User: The target is an HK97 gp10 family phage protein from Streptomyces.

Target sequence: MALTSYPAGGAKRVLAAVEKSLQDCPSVVYKTVLGNSLHAKLSLGEPLEPGDESLRVNMGFSSKGIDNHTAYGLVRIGDVLAVFKFNETFGSTLPKQKKAALMPVLPEYLVARQVKKVEAALQAASTS

Starting minibinder: NNDDPIELYPFGGVSVYVIVKPDKTIVIVIVGKKIYIVIVPKGYELTIRTYLADDDSIRVVIRFGDKRYVFIRYLDDNN

A model of the two together, with the target as the first chain:
Amino acid sequence: MALTSYPAGGAKRVLAAVEKSLQDCPSVVYKTVLGNSLHAKLSLGEPLEPGDESLRVNMGFSSKGIDNHTAYGLVRIGDVLAVFKFNETFGSTLPKQKKAALMPVLPEYLVARQVKKVEAALQAASTS
Amino acid sequence: NNDDPIELYPFGGVSVYVIVKPDKTIVIVIVGKKIYIVIVPKGYELTIRTYLADDDSIRVVIRFGDKRYVFIRYLDDNN
Repeated sequence: MALTSYPAGGAKRVLAAVEKSLQDCPSVVYKTVLGNSLHAKLSLGEPLEPGDESLRVNMGFSSKGIDNHTAYGLVRIGDVLAVFKFNETFGSTLPKQKKAALMPVLPEYLVARQVKKVEAALQAASTS
Repeated sequence: NNDDPIELYPFGGVSVYVIVKPDKTIVIVIVGKKIYIVIVPKGYELTIRTYLADDDSIRVVIRFGDKRYVFIRYLDDNN
């Protein structure tokens, strides 16, 4: 989980921009450590329940017999954006049927628990 | 050498990379300041899962053949 604080209205505008970008162009260039380019496909999933608003983003790329999939959760809590990431990477010899069963999905209850911790911390900060 | 790591996961004090060579895949797991290397010979069914678990830990699970490697970092770990 990664947390970023924004000026008033900023986190909401970031989520709107991410959603629009993915609706317009569901792909991105993913860079290796040495700067070589891989093409990743992106898709929007159903929003998560926790927080004030959220997006699910699925990312996938394949390179050199590696098939990599990531489930992102972007959750706004007021002016804070929380980012969650589950990753599954498959080797080239894994049968397609097994890949389908292992695709990463962010579980609602784990995200909800972390969001509650962030909400509690923000409440504590606001009472000082 | 022309090895080019692919970053699979860079969150929460856990990093996972792979280097794909003709005869093997090298999986590099960094947990805090500790570095672990798992060598996967060519021909195995490989899975690498990195996720948040019920006990507030980030877990990396590497599976191939009959082998299973688990690396754990708790979110409140200060090392």

All structures and binding changes here are computed predictions, unconfirmed by measurement.

The first mutant is E45→R + A53→Q. Binder loop residue E45 touches target L94 and P95 and forms a salt bridge with K98, while strand residue A53 grazes target L110 and R113. How does it fare against the starting design?

Expert: It is predicted to fare worse. R45 still touches L94 but puts a positive charge near K98, Q53 only grazes L110, and binder D54 loses its hydrogen bond and packing with target Y109. Charge repulsion is a plausible cause, though the mutations are not tested separately. The starting design remains the incumbent.

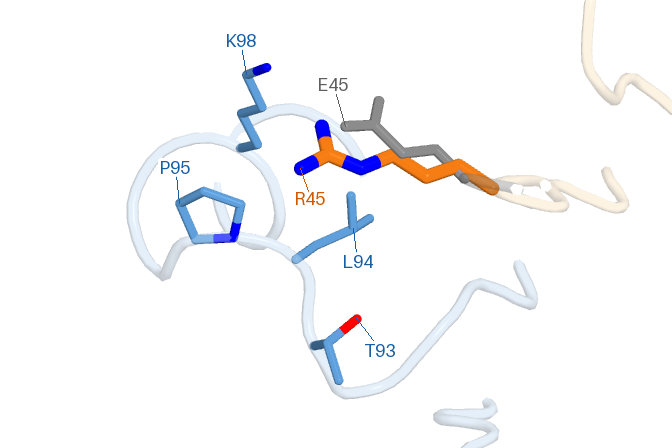
E45→R near target L94, P95 and K98, with the old side chain gray, the new one orange and target residues blue. Throughout, dashed lines are the polar contacts of just the one model drawn; the text counts only contacts that most of the models share.

User: V18, on the binder's second strand, only brushes target I66. Will the target be bound less tightly after V18→A?

Expert: No, more tightly, the prediction says. A18 makes no lasting target contact. Binder Y9 gains contact with target N87, while binder P5 loses a backbone hydrogen bond to V33 and F11 leaves V83. These shifts do not clearly explain the gain. V18→A is carried forward.

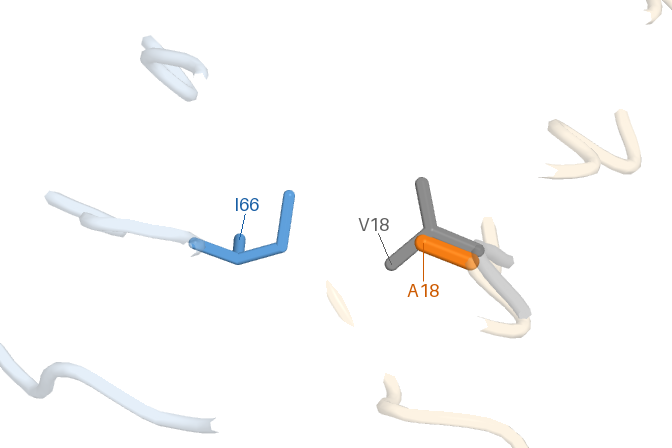
V18→A beside target I66.

User: P10, on the binder's first strand, grazes target K85, and loop residue G12 has no stable contact. What does P10→K + G12→E do to binding?

Expert: Improvement, as modelled. K10 hydrogen-bonds through its backbone to K85, and E12 rests against target M1 and A2. Binder Y9 gains a hydrogen bond to K85's backbone, F11 regains target V83, and L52 reaches target L110. Replacing proline frees a backbone NH, which may help the strand pair, but either mutation could be responsible. Both join the incumbent.

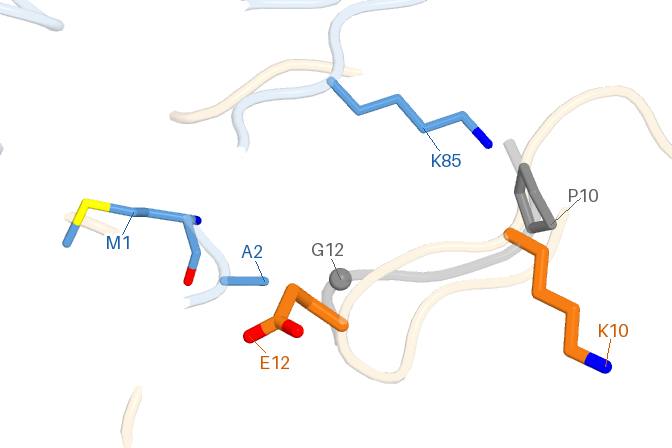
P10→K + G12→E with target M1, A2 and K85.

User: Binder F11 lies against target A2, V83, F84 and K85. Does F11→W make a weaker binder?

Expert: Yes, a weaker one in the prediction. W11 keeps A2, V83 and K85 but loses F84, and binder D54 loses its salt bridge to target R113. The larger ring probably fits this patch less well, so F11 stays.

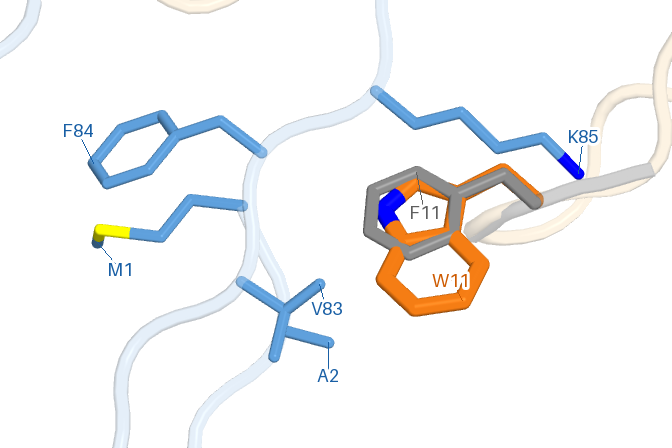
F11→W among target A2, V83, F84 and K85.

User: Binder loop residue D4 hydrogen-bonds to target T32, N36 and the L34 backbone, and touches T32 and L34. Is D4→L predicted to strengthen or weaken binding?

Expert: Neither; predicted binding stays about the same. L4 just leans on N36. Binder P5 moves from target V33 to L34, I6 gains target S63 and K64, and L8 loses its packing with N68. The new contacts may offset the lost hydrogen bonds. The incumbent keeps D4.

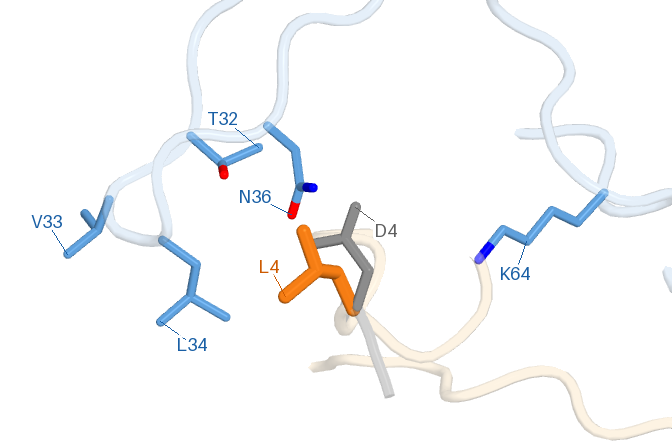
D4→L near target T32, L34 and N36.

User: D56, on the binder's sixth strand, forms salt bridges with target R113 and K117 and a hydrogen bond with Q114. Does D56→V bind less or more avidly than the incumbent?

Expert: Less avidly, by prediction. V56 has no lasting contact, and binder D54's salt bridge to R113 also goes. Valine's side chain cannot hydrogen-bond, which probably suits this polar helix face poorly. D56 stays.

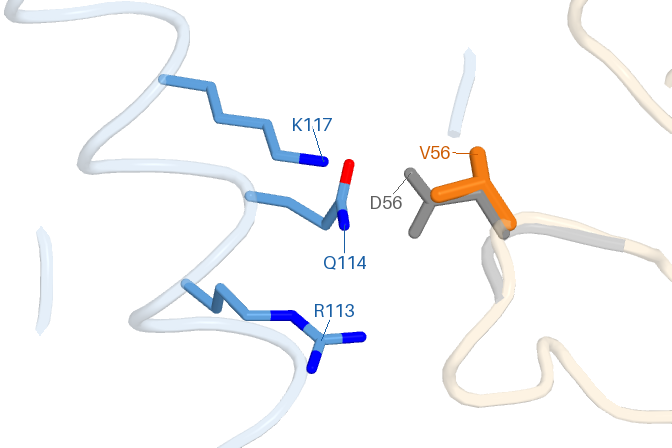
D56→V facing target R113, Q114 and K117.

User: Y51, on the binder's fifth strand, rests on target F86. How does Y51→M compare with the incumbent?

Expert: It is expected to fare about equally. M51 also covers F86, though binder L52 loses target L110. An aromatic ring seems unnecessary for this contact. The incumbent is unchanged.

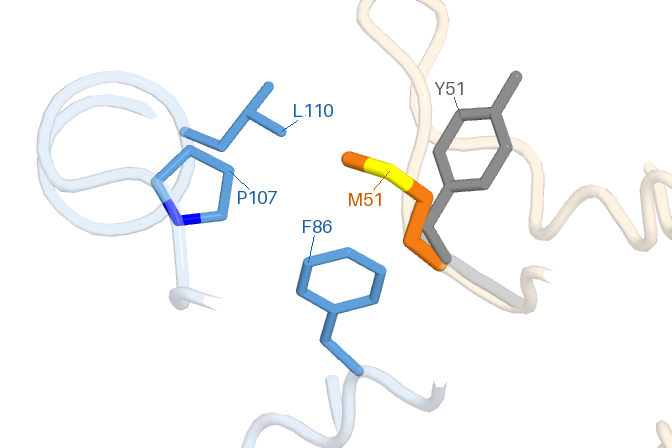
Y51→M beside target F86.

User: Binder E12 touches target M1 and A2, and Y51 touches F86. Will the target be bound less tightly after E12→G + Y51→F?

Expert: Yes, less tightly in the model. F51 keeps F86, while G12 loses hold of M1 and A2. Since position 51 tolerates methionine, losing E12 is the likelier cause, though this pair cannot prove it. Neither mutation is kept.

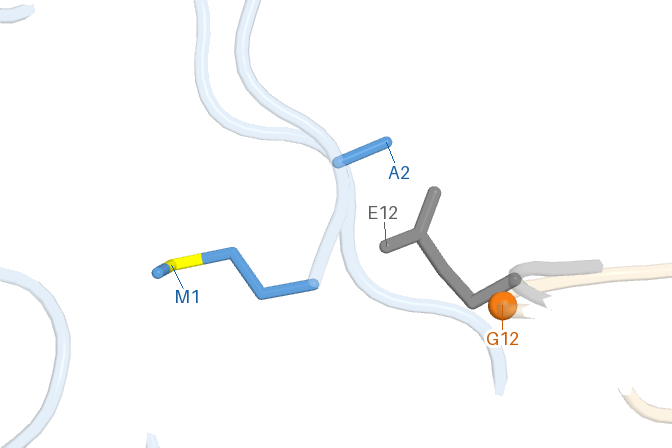
E12→G near target M1 and A2.

User: T47, on the binder's fifth strand, touches target L94. What is the consequence of T47→D?

Expert: Improvement, according to the prediction. Yet D47 sits near the like-charged target E88 and no longer touches L94. Binder Y44 and L46 lose backbone hydrogen bonds to target T93 and G91, and binder V20 leaves I66. The contacts do not explain this result. T47→D joins the incumbent.

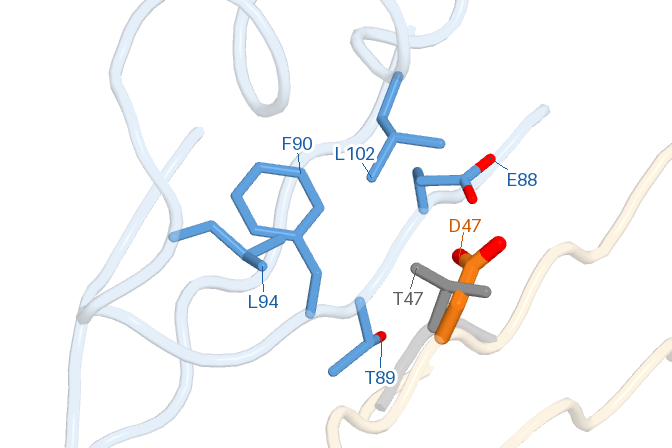
T47→D near target E88 and L94.

User: Binder T50 pairs backbone to backbone with target N87. Does T50→H make a weaker binder?

Expert: Yes, it is predicted to be weaker. H50 keeps the pairing and adds a hydrogen bond and packing with N87, but binder L8 and I48 lose their packing with target N68 and T89, respectively. The bulkier ring may unsettle its neighbors, so T50 stays.

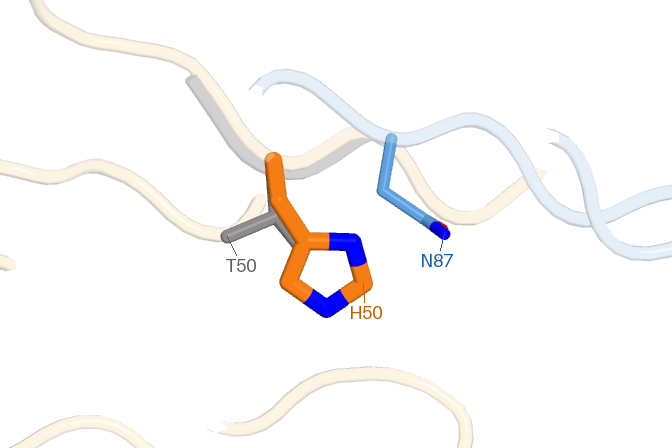
T50→H beside target N87.

User: Binder L8 lies against target N68 and T89, and its backbone hydrogen-bonds to N68 and N87. Is L8→E predicted to strengthen or weaken binding?

Expert: Predicted to weaken it greatly. The mutant cannot be placed reliably on the target, so its contacts are unknown. A charge may be costly where leucine sits snugly between the chains. L8 stays.

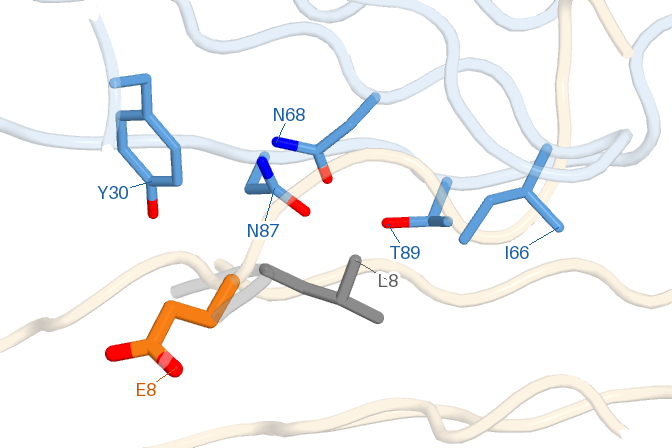
L8→E, laid onto the earlier design's pose, near target N68, N87 and T89.

User: Binder D56 still engages target R113, Q114 and K117. Does D56→E bind less or more avidly?

Expert: About equally avidly, as computed. E56 keeps the K117 salt bridge and lies against Q114, but loses R113. The longer acid appears to be an adequate substitute, and the incumbent stands.

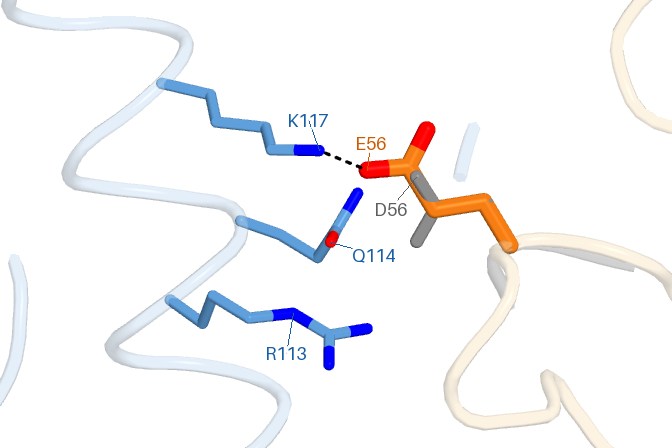
D56→E with target R113, Q114 and K117.

User: How does D56→S fare, at that same site facing target R113, Q114 and K117?

Expert: About as well as the incumbent, in the prediction. S56 has no salt bridges but hydrogen-bonds to Q114 and K117. Taken with valine and glutamate, this suggests that polarity matters here more than charge. D56 is retained.

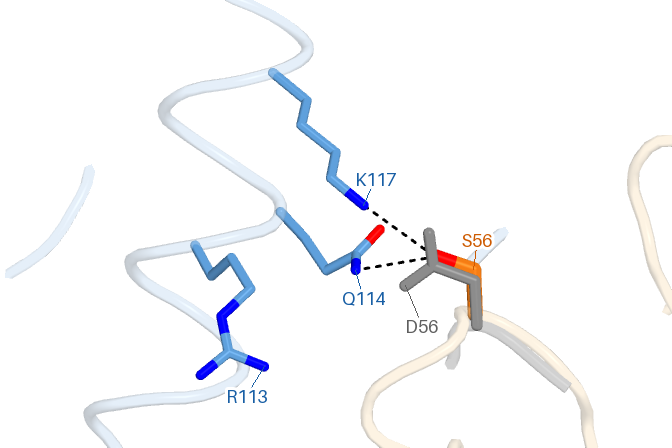
D56→S with target R113, Q114 and K117.

User: The binder's N1 makes a backbone hydrogen bond to target K64. Will the target be bound less tightly after N1→D?

Expert: No, about equally tightly in the model. D1 makes no persistent contact, so that bond at the chain's tip probably contributes little. N1 stays.

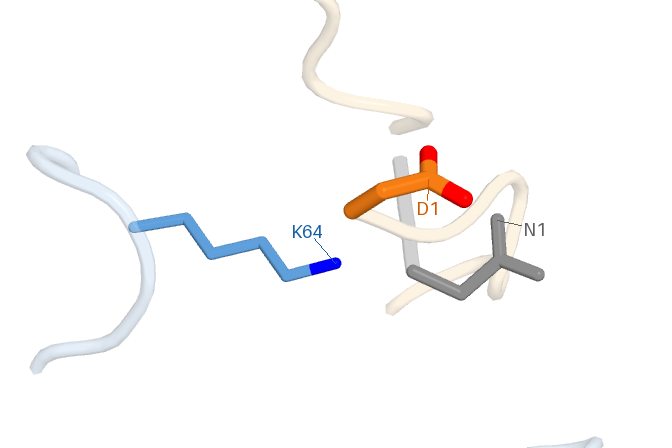
N1→D near target K64.

User: Binder Y9 touches target K85 and N87 and hydrogen-bonds to K85's backbone, while E12 touches target M1 and A2. What follows from Y9→F + E12→Y?

Expert: Decline, as predicted. F9 keeps the packing but lacks the hydroxyl for the hydrogen bond, Y12 finds no stable contact, and binder L52 loses target F84. Either mutation could be responsible, and neither is kept.

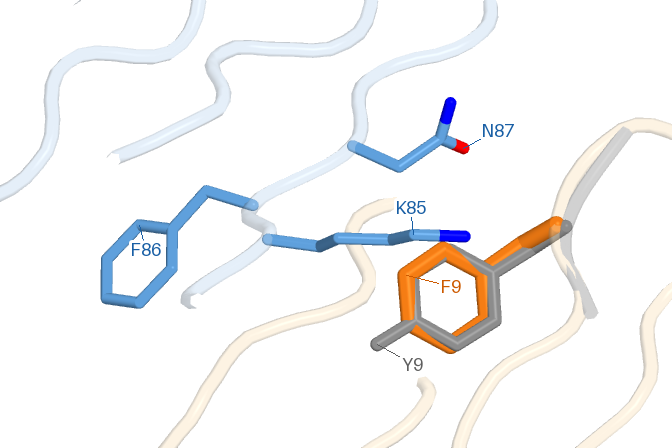
Y9→F beside target K85 and N87.

User: Binder Y51 touches target F86, and L52 touches F84, F86, L110 and Q114. Does Y51→R + L52→I make a weaker binder?

Expert: Not weaker, just about equivalent in the prediction. R51 touches F86 and target P104, hydrogen-bonds to N87's backbone and forms a salt bridge with E88. I52 keeps only F84 and F86. Binder D56 trades its bonds with target Q114 and K117 for one to M1's backbone. Gains and losses may cancel, and the incumbent stands.

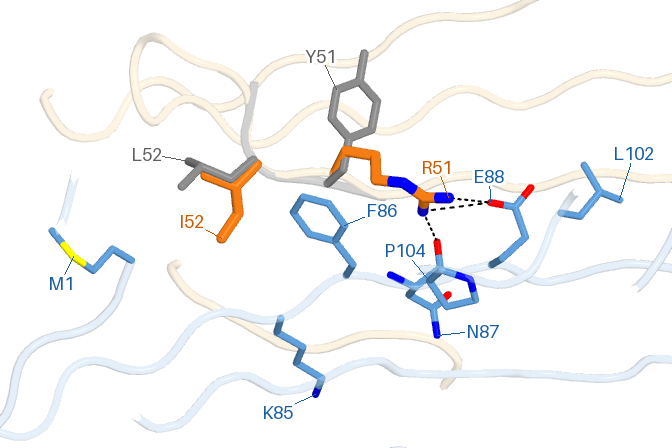
Y51→R + L52→I near target F86, N87, E88 and P104.

User: Binder Y9 engages target K85 and N87, while I48 rests on target T89 and pairs with its backbone. Is Y9→V + I48→K predicted to strengthen or weaken binding?

Expert: Predicted to weaken it sharply, with no dependable placement on the target. Valine removes the ring and hydroxyl, and lysine brings a charge beside the paired strands. Either might disrupt the interface, and both are dropped.

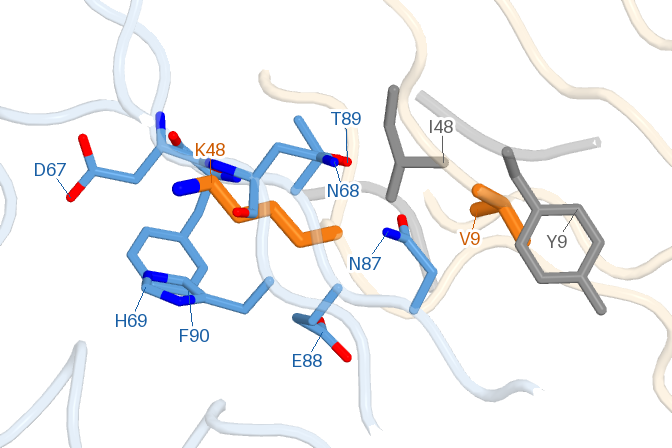
Y9→V + I48→K, laid onto the earlier design's pose, near target N68, N87 and T89.

User: Binder D4 hydrogen-bonds to target T32, L34 and N36, and L8 sits against target N68 and T89. Does D4→F + L8→F bind less or more avidly?

Expert: Less avidly, the model indicates. F4 touches T32, L34, N36 and target K64 but loses D4's hydrogen bonds. F8 keeps L8's contacts and adds target I66, while binder I48 loses its packing with T89. Since position 4 tolerates leucine, crowding by F8 is plausible but unproven. Neither mutation is kept.

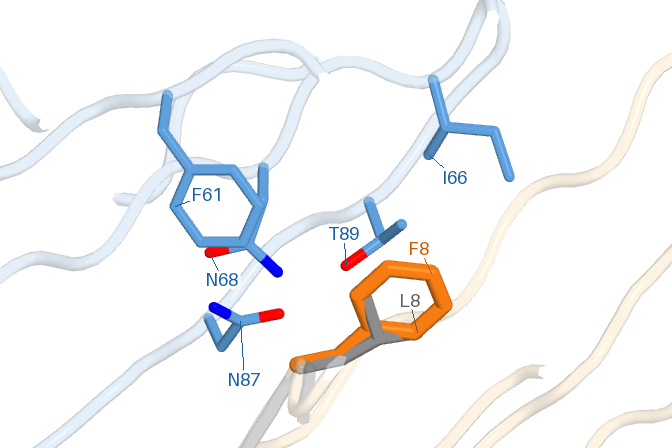
L8→F among target I66, N68, N87 and T89.

User: Which design is best overall, and what does this target want from a binder?

Expert: The best carries V18→A + P10→K + G12→E + T47→D. It is predicted to bind far better than the start, with a confidently modelled interface.

Final sequence: NNDDPIELYKFEGVSVYAIVKPDKTIVIVIVGKKIYIVIVPKGYELDIRTYLADDDSIRVVIRFGDKRYVFIRYLDDNN

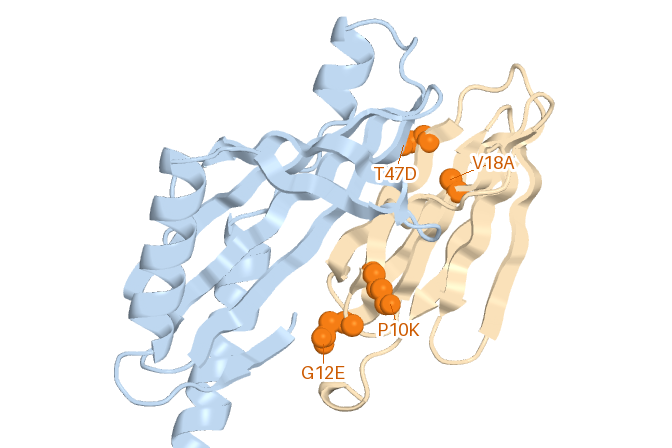
The final complex, with the target pale blue, the binder pale orange and side chains that differ from the start as orange spheres.

The predictions favor binder strands that make backbone hydrogen bonds along target K85 to T89, through positions 8, 10, 48 and 50. Around these, they favor leucine at 8, phenylalanine at 11 and threonine at 50. Tyrosine at 9, lysine at 10, glutamate at 12 and isoleucine at 48 also appear useful, though each is tested only in combination.

Binder 51 and 52 cover target F86, with latitude at 51. D54 engages target Y109 and R113, and 56 needs a polar side chain facing Q114 and K117. Alanine at 18 and aspartate at 47 are favored for reasons the contacts leave unclear.

The predictions argue against glutamate at 8, tryptophan at 11, histidine at 50 and valine at 56, and more tentatively against a positive charge at 45, near target K98. Extra contacts at a mutated residue do not guarantee better predicted binding, particularly when its neighbors lose theirs.